# Side-chain swaps at a nanobody interface with a Burkholderia lyase

The starting design is a 124-residue nanobody modelled against a probable chorismate pyruvate-lyase from Burkholderia, with its CDRs and part of its framework lying across a patch of loops and helices.

Target sequence: MHWVDSIDIDVLPVEACWLQAGGSLTRRLQALGEYSLSVVSEHRAFPHADEMAGLEGFGAQDCWIREVVMSLDGVPCVCARTLVPTSGIDSDWQDVRKLGNVPLGHLLYHPSITRTCFEYSVVEGRSPLADLSLRFGRISGRRLARRSRFFKSEIPIQVSECFLPDFWSFAAPQVLEAECAG

Starting nanobody: QVQLQESGGGLVQPGGSLRLSCAASGRTDDNYTLGWFRQAPGKGREFVASIFWKLDITDYTDSVKGRFTISRDNAKNTMYLQMNNLKPEDTATYYCARIPTDGEKLNSQEDYHWGQGTQVTVSS

Folding the sequences together gives this model.
């Protein structure tokens, strides 16, 4: 996957708004329908090449990997892939293993944590995020992704989120005009 | 909707112990974080400790690790801060707060719900 620092890809205004929106994705999704989160997998694996670059000096080690799908009214809308370097999962990020079906945001919005700006991609080719995204919803349609890193004591956690094709049926244009400030 | 009531502050000698309590009411679920913050005269409010209620997940600022313990009593809807081996630099007004875990901005205290505070004084 090819990650860029700004939306210079050809996207609709509603797509740009959701890709760029700061704050809690969980809260924004809950405003659109009956939210649920399912854990697809939790395992240790070496990061993929495109994921390593995002982890900077921590990418040359195994990671704890958490994959989830978030649905509205039973319809898959967003899938996410979280990478925690082994050094982090054994220390400052150890509580990620306790989440179960609780959204990760409940650990991230905390005084001790900082966040990078988003990077963006159109999901293409073979990657773990692309493979995850193809398990849910209709096969046709463009898959738009964003990622960022959160830091606790200099150790990153990388969160990548993919908006699935069926999500855009839920997006409310009138609400999004007020929230696109970022 | 969470209402916060602090208690347990006081005067204690260096090396002593004190236990603060924060009674929380008006909650609708367990998906929230309560925290302790402290403010010395002329300084901003600094994070001390927090607990994510649903999963009993705790966090501490470095200067209190090993000396302070945050805990909860779910039946009483009460958070505690056990403060051991107290030092003069721990002297402050201690505040209970609800920390939004799904807010609009990281590290923003604008959306916190604050208690009224309780004084802790560590002096000879």
């Amino acid at each position: 996957m090819h990650w860029v620092d700004s939306i210079d890809i050809d996207v609709l205004p509603v797509e740009a708004c959701w890709l760029q929106a700061g704050g809690s994705l969980t809260r924004r999704l809950q405003a659109l329908g009956e939210y649920s989160l399912s854990v697809v997998s939790e395992h240790r694996a070496f990061p993929h090449a495109d994921e390593m670059a995002g982890l900077e000096g921590f990418g040359a080690q195994d990671c704890w990997i958490r994959e989830v799908v978030m649905s509205l009214d039973g319809v898959p809308c967003v899938c996410a892939r979280t990478l925690v370097p082994t050094s982090g999962i054994d220390s400052d990020w150890q509580d990620v293993r306790k989440l179960g079906n609780v959204p990760l945001g409940h650990l991230l919005y905390h005084p001790s944590i900082t966040r990078t700006c988003f990077e963006y991609s159109v999901v293409e080719g073979r990657s773990p995020l692309a493979d995850l995204s193809l398990r849910f919803g209709r096969i046709s349609g463009r898959r738009l992704a964003r990622r960022s890193r959160f830091f606790k004591s200099e150790i990153p956690i990388q969160v990548s989120e993919c908006f699935l094709p069926d999500f855009w049926s839920f997006a409310a244009p009138q609400v999004l005009e007020a929230e696109c400030a970022g | 909707q969470v209402q916060l009531q602090e208690s347990g502050g006081g005067l204690v000698q260096p090396g002593g112990s004190l236990r603060l309590s924060c009674a929380a009411s008006g909650r609708t679920d367990d998906n929230y974080t309560l925290g302790w913050f402290r403010q010395a005269p002329g300084k901003g409010r600094e994070f001390v400790a927090s607990i994510f209620w649903k999963l009993d997940i705790t966090d501490y600022t470095d200067s209190v690790k090993g000396r302070f313990t945050i805990s909860r009593d779910n039946a009483k809807n009460t958070m505690y801060l056990q403060m051991n081996n107290l030092k003069p630099e721990d002297t402050a007004t201690y505040y209970c707060a609800r920390i939004p875990t799904d807010g609009e901005k990281l590290n923003s205290q604008e959306d916190y719900h604050w208690g009224q505070g309780t004084q802790v004084t560590v002096s000879s």

Numbering is sequential along each chain, with no antibody scheme applied. All structures and changes in binding are computed, and none has been checked by measurement.

The binder's framework residues F37 and F47 meet target P111, while CDR2 stretches from target D95 to H110 and K152. CDR1 touches target H106. CDR3 follows the target loop from Y109 to R115 and also reaches G23, S24, R27 and R28.

Each trial makes one swap in the template, meaning the best design so far, and is compared with it. Swapped positions are always the binder's.

## Contacts across the CDRs

Trial 1 is I57N in CDR2, and the predicted effect is strongly negative. Isoleucine rests against target D95, K98 and L107. Asparagine adds a hydrogen bond to D95 but loses K98, and binder L55 leaves target V102. The new bond apparently cannot make up for the lost nonpolar packing.

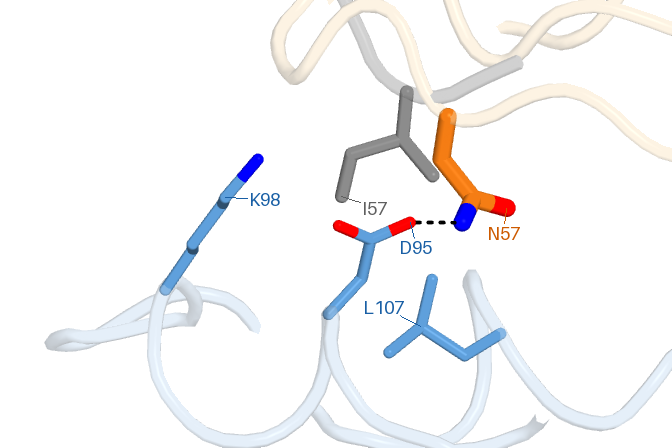
I57N beside target D95, K98 and L107, with the old side chain gray, the new one orange and target residues blue. These views use one predicted model apiece and draw its polar contacts as dashes; some don't hold up in repeat predictions, and the text doesn't count them.

S50D in CDR2, trial 2, also has a large negative predicted effect. Serine hydrogen-bonds to target H110, whereas the aspartate variant cannot be placed reliably on the target. Burying a charge beside the binder's aromatic framework residues may be too costly.

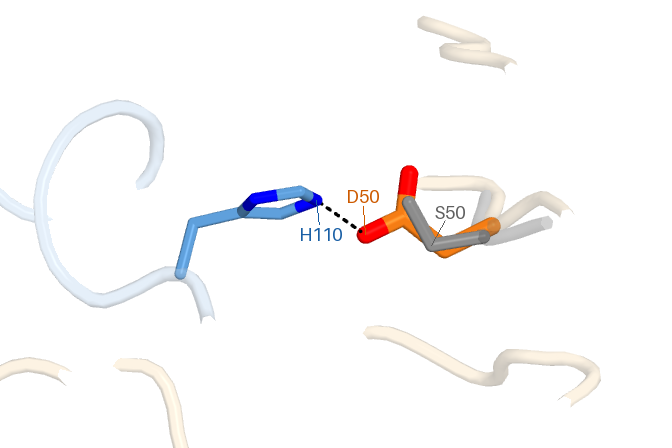
S50D with target H110.

Trial 3 tries L106R in CDR3, with a negative predicted effect. Leucine nestles among target Y109, T114, R115 and F150. Arginine makes no lasting contact, and binder E104 loses its backbone bond to target G23. A long cation probably suits neither the aromatic rings nor the nearby target arginine.

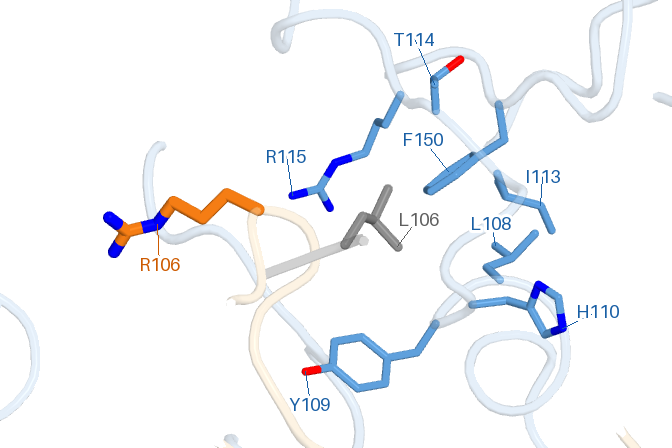
L106R among target Y109, T114, R115 and F150.

For K54G in CDR2, trial 4, the prediction is negative. Lysine leans on target V102, which glycine cannot reach. Binder L55 loses V102 too, and binder G103 loses its backbone bond to target S24. Removing the side chain may loosen the CDR2 turn.

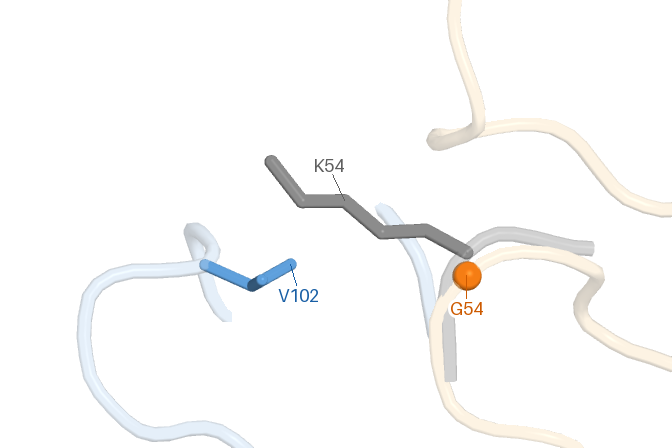
K54G next to target V102.

Trial 5, I99E in CDR3, comes out strongly negative in the prediction. Isoleucine sits against target P111, and with glutamate no dependable binding geometry emerges. A proline ring offers hydrocarbon surface and nothing to satisfy a carboxylate, which is a likely cause.

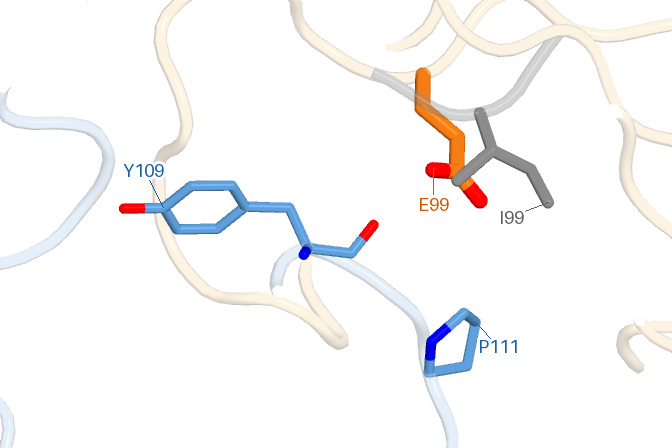
I99E near target Y109 and P111.

Trial 6 makes T33E in CDR1, and the predicted effect is again heavily negative. Threonine only grazes target H106, yet the glutamate variant has no well-defined placement. So light a contact explains little, though there may be no room for a longer, charged residue.

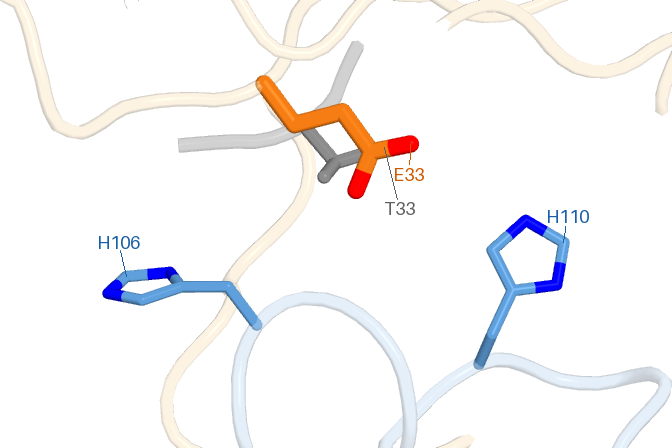
T33E near target H106 and H110.

## CDR2 against the target's H106 helix

The predicted effect of F52Y, trial 7, is roughly neutral. Tyrosine keeps phenylalanine's contacts with target V102 and H106, adds L107 and hydrogen-bonds to H106. Binder N31 also gains a bond to that histidine, but binder T101 loses its own. Binder L55 and E104 let go of target V102 and G23, respectively. Gains and losses seem to cancel, and the template keeps F52.

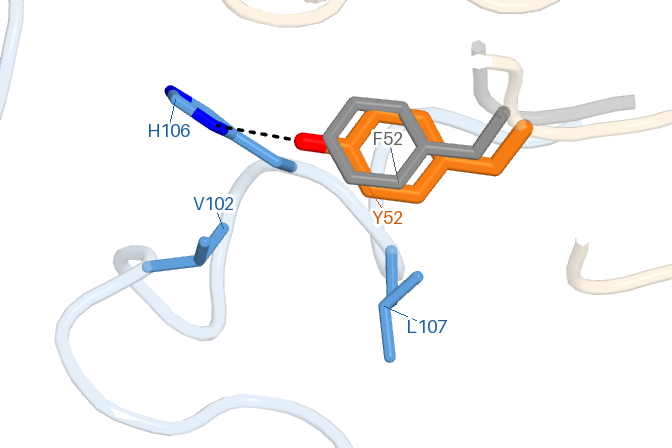
F52Y against target V102, H106 and L107.

Trial 8 is F52V, and here the predicted effect is negative. Valine loses target V102 and only brushes H106, which also loses its hydrogen bond from binder T101. Binder D59 switches its hydrogen bond from target S112 to H110, and binder G103 gains one to target Y109. Together with the tyrosine result, this suggests the site needs an aromatic ring's reach.

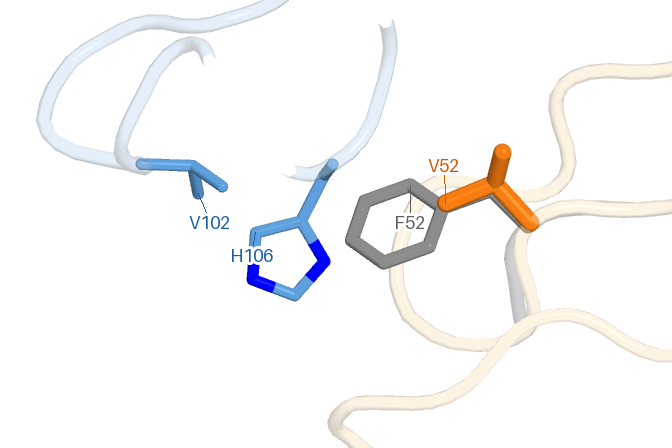
F52V beside target V102 and H106.

## CDR3 along the target's Y109–R115 loop

Trial 9 introduces L106I, and the predicted effect is positive. Isoleucine retains target Y109, T114, R115 and F150, adds I113, and forms a backbone-to-backbone hydrogen bond with H110. Binder T101 gains target Y109, although the CDR3 backbone bonds to target G23 and S24 disappear. Branching closer to the backbone may seat the residue more snugly along this loop. The template now carries I106.

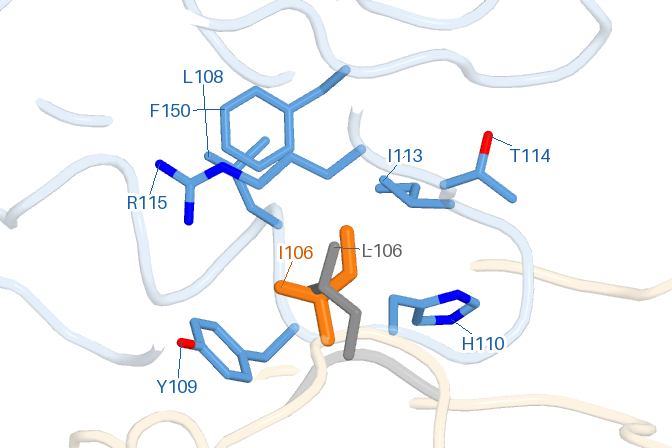
L106I among target Y109, H110, I113, T114, R115 and F150.

Y112R, trial 10, has a strongly negative predicted effect. The tyrosine makes only marginal contact with target P111, but the arginine variant finds no reliable placement. The contacts do not explain this, though the ring might help support CDR3.

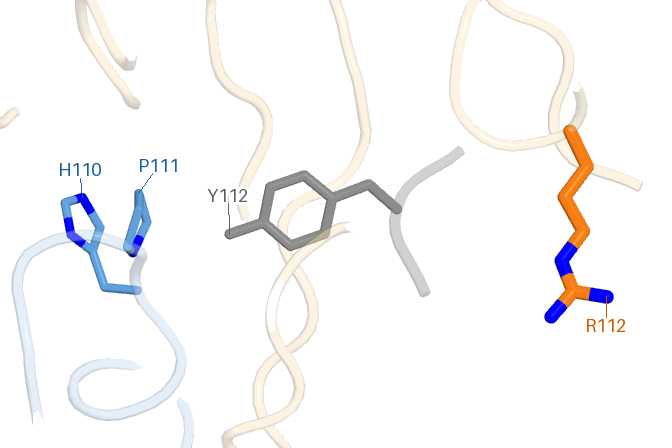
Y112R, laid onto the earlier design's pose, near target H110 and P111.

In trial 11, P100L, the prediction is sharply negative. Proline skims target Y109, and leucine holds no consistent contact. Binder S50 gains packing with target H110, but I106 loses its backbone bond there and binder T101 stops lying against target H106. Proline's rigid backbone may be what positions these CDR3 neighbours.

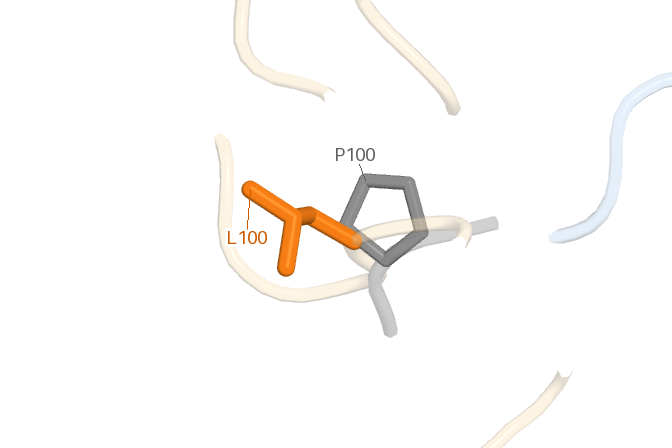
P100L, with no target residue close enough to draw.

Trial 12 tries P100V, with a negative predicted effect. Valine skims target Y109 much as proline does, yet the backbone bond from binder I106 to target H110 disappears again. That points to loop shape more than direct contact.

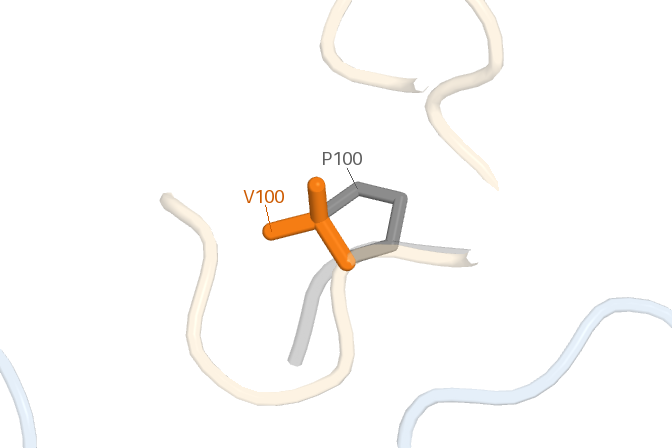
P100V, with no target residue within drawing range.

For N107L, trial 13, the predicted effect is large and negative. Asparagine touches target P111 and hydrogen-bonds to the backbone of I113. Leucine's side chain cannot make that bond, which plausibly explains why the complex no longer settles into a clear arrangement.

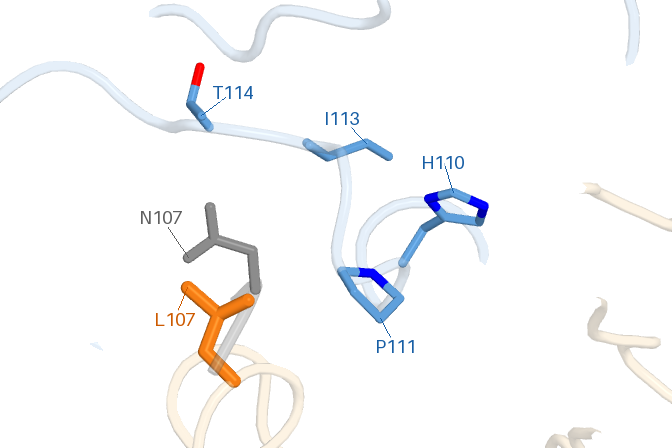
N107L beside target H110, P111, I113 and T114.

Trial 14 is P100R, and its predicted effect is negative. Like proline, arginine hardly meets target Y109. Binder N107 and Y112 gain interactions with target P111, but the bond from binder I106 to target H110 is lost. Leucine, valine and arginine all break this bond, supporting a structural role for proline.

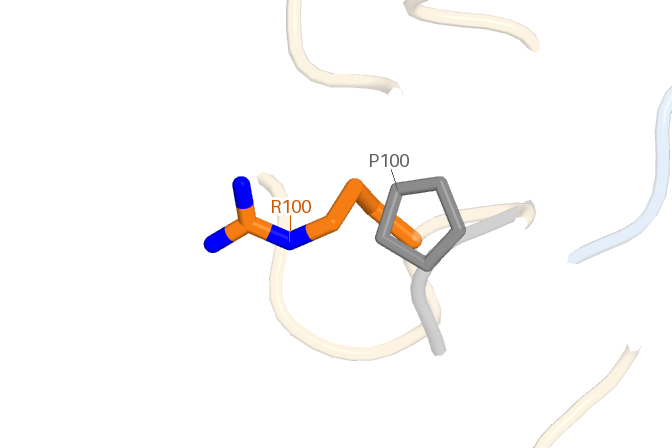
P100R, with no target residue near enough to show.

## Around target H110 and the flanking loops

S50L, trial 15, has a positive predicted effect. Leucine gives up serine's hydrogen bond to target H110 and lies against both H110 and P111. Binder D59 trades its packing against H110 for a hydrogen bond, while binder I106 loses target R115. Leucine probably fills space over the two rings while the aspartate takes over the polar role. L50 joins I106 in the template.

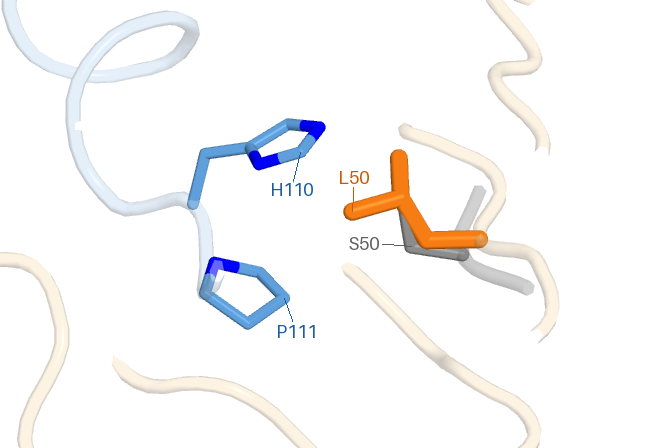
S50L against target H110 and P111.

Trial 16 makes L50Y, and the prediction is strongly negative. Tyrosine keeps target H110 but loses P111. Binder I106 also loses target I113, T114 and its backbone bond to H110. The ring appears too bulky and may push the target loop away from CDR3.

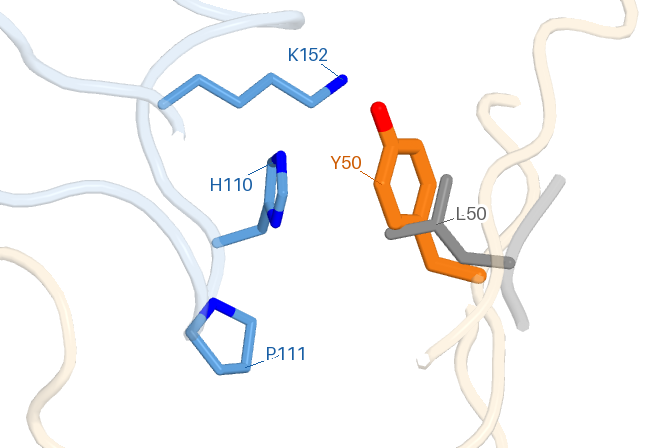
L50Y near target H110, P111 and K152.

With G103V in CDR3, trial 17, the predicted effect is severely negative. In the template, glycine's backbone hydrogen-bonds to target Y109, whereas the valine variant yields no trustworthy complex. A branched side chain may clash or forbid the turn that glycine allows.

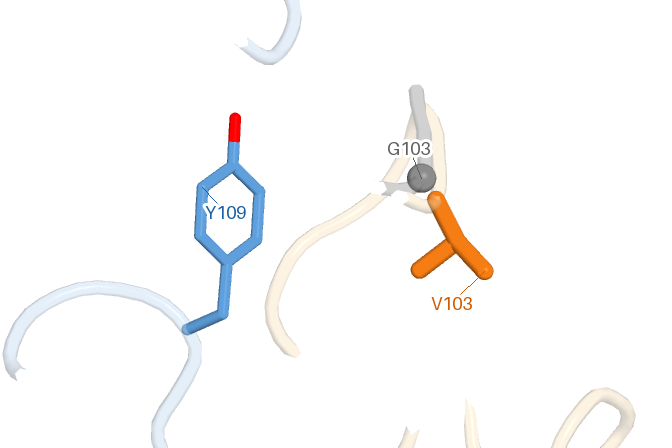
G103V next to target Y109.

Trial 18, I57Y in CDR2, is strongly negative in its predicted effect. Isoleucine now contacts target D95 and K98, and with tyrosine the binder's position becomes uncertain. Since asparagine also fares badly, the site seems to prefer a compact nonpolar side chain.

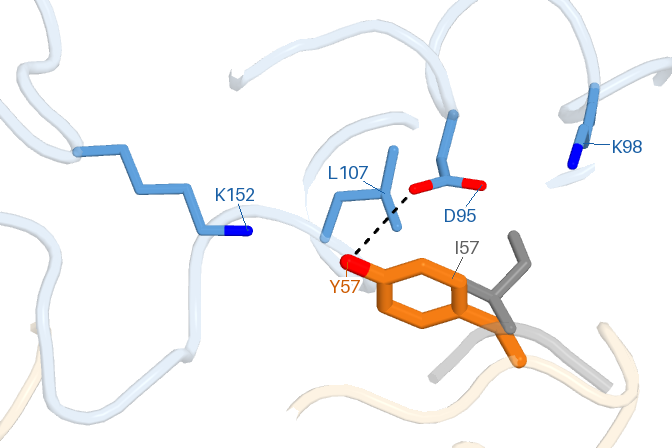
I57Y near target D95, K98, L107 and K152.

## What the target wants from a binder

The best design carries S50L and L106I. It is predicted to bind better than the start, with moderate confidence in the modelled interface.

Final nanobody: QVQLQESGGGLVQPGGSLRLSCAASGRTDDNYTLGWFRQAPGKGREFVALIFWKLDITDYTDSVKGRFTISRDNAKNTMYLQMNNLKPEDTATYYCARIPTDGEKINSQEDYHWGQGTQVTVSS

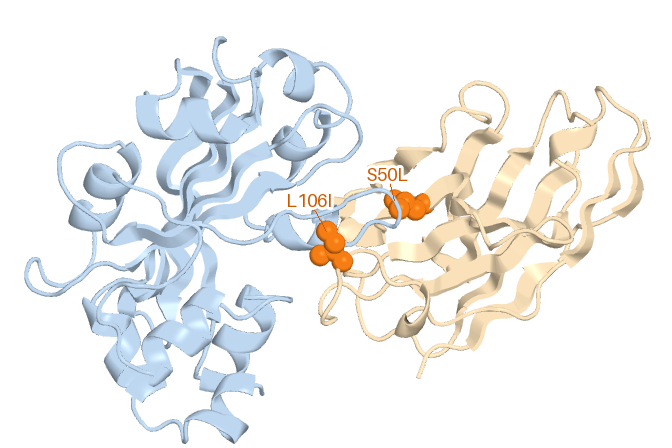
The final complex, with the target pale blue, the binder pale orange and the side chains that differ from the start as orange spheres.

The predictions favor nonpolar cover for target H110 and P111, supplied by binder F47 and L50, with F37 also meeting P111. They favor isoleucine at binder 106, against target Y109, I113, T114 and F150. Along the target's helices, they favor an aromatic ring at binder 52 and isoleucine at 57, with lysine preferred to glycine at 54.

Polar groups work in the model where they have a definite partner. Binder N107 bonds to the backbone of target I113, binder D59 pairs with target H110 and K152, and binder D102 forms a salt bridge with target R27. The two aspartates are never swapped, so their importance is untested.

The predictions argue against charge at binder 33, 50, 99 and 106, and against tyrosine at 50 or 57. They also favor keeping binder P100, G103 and Y112, which probably shape CDR3 despite offering the target little side-chain contact.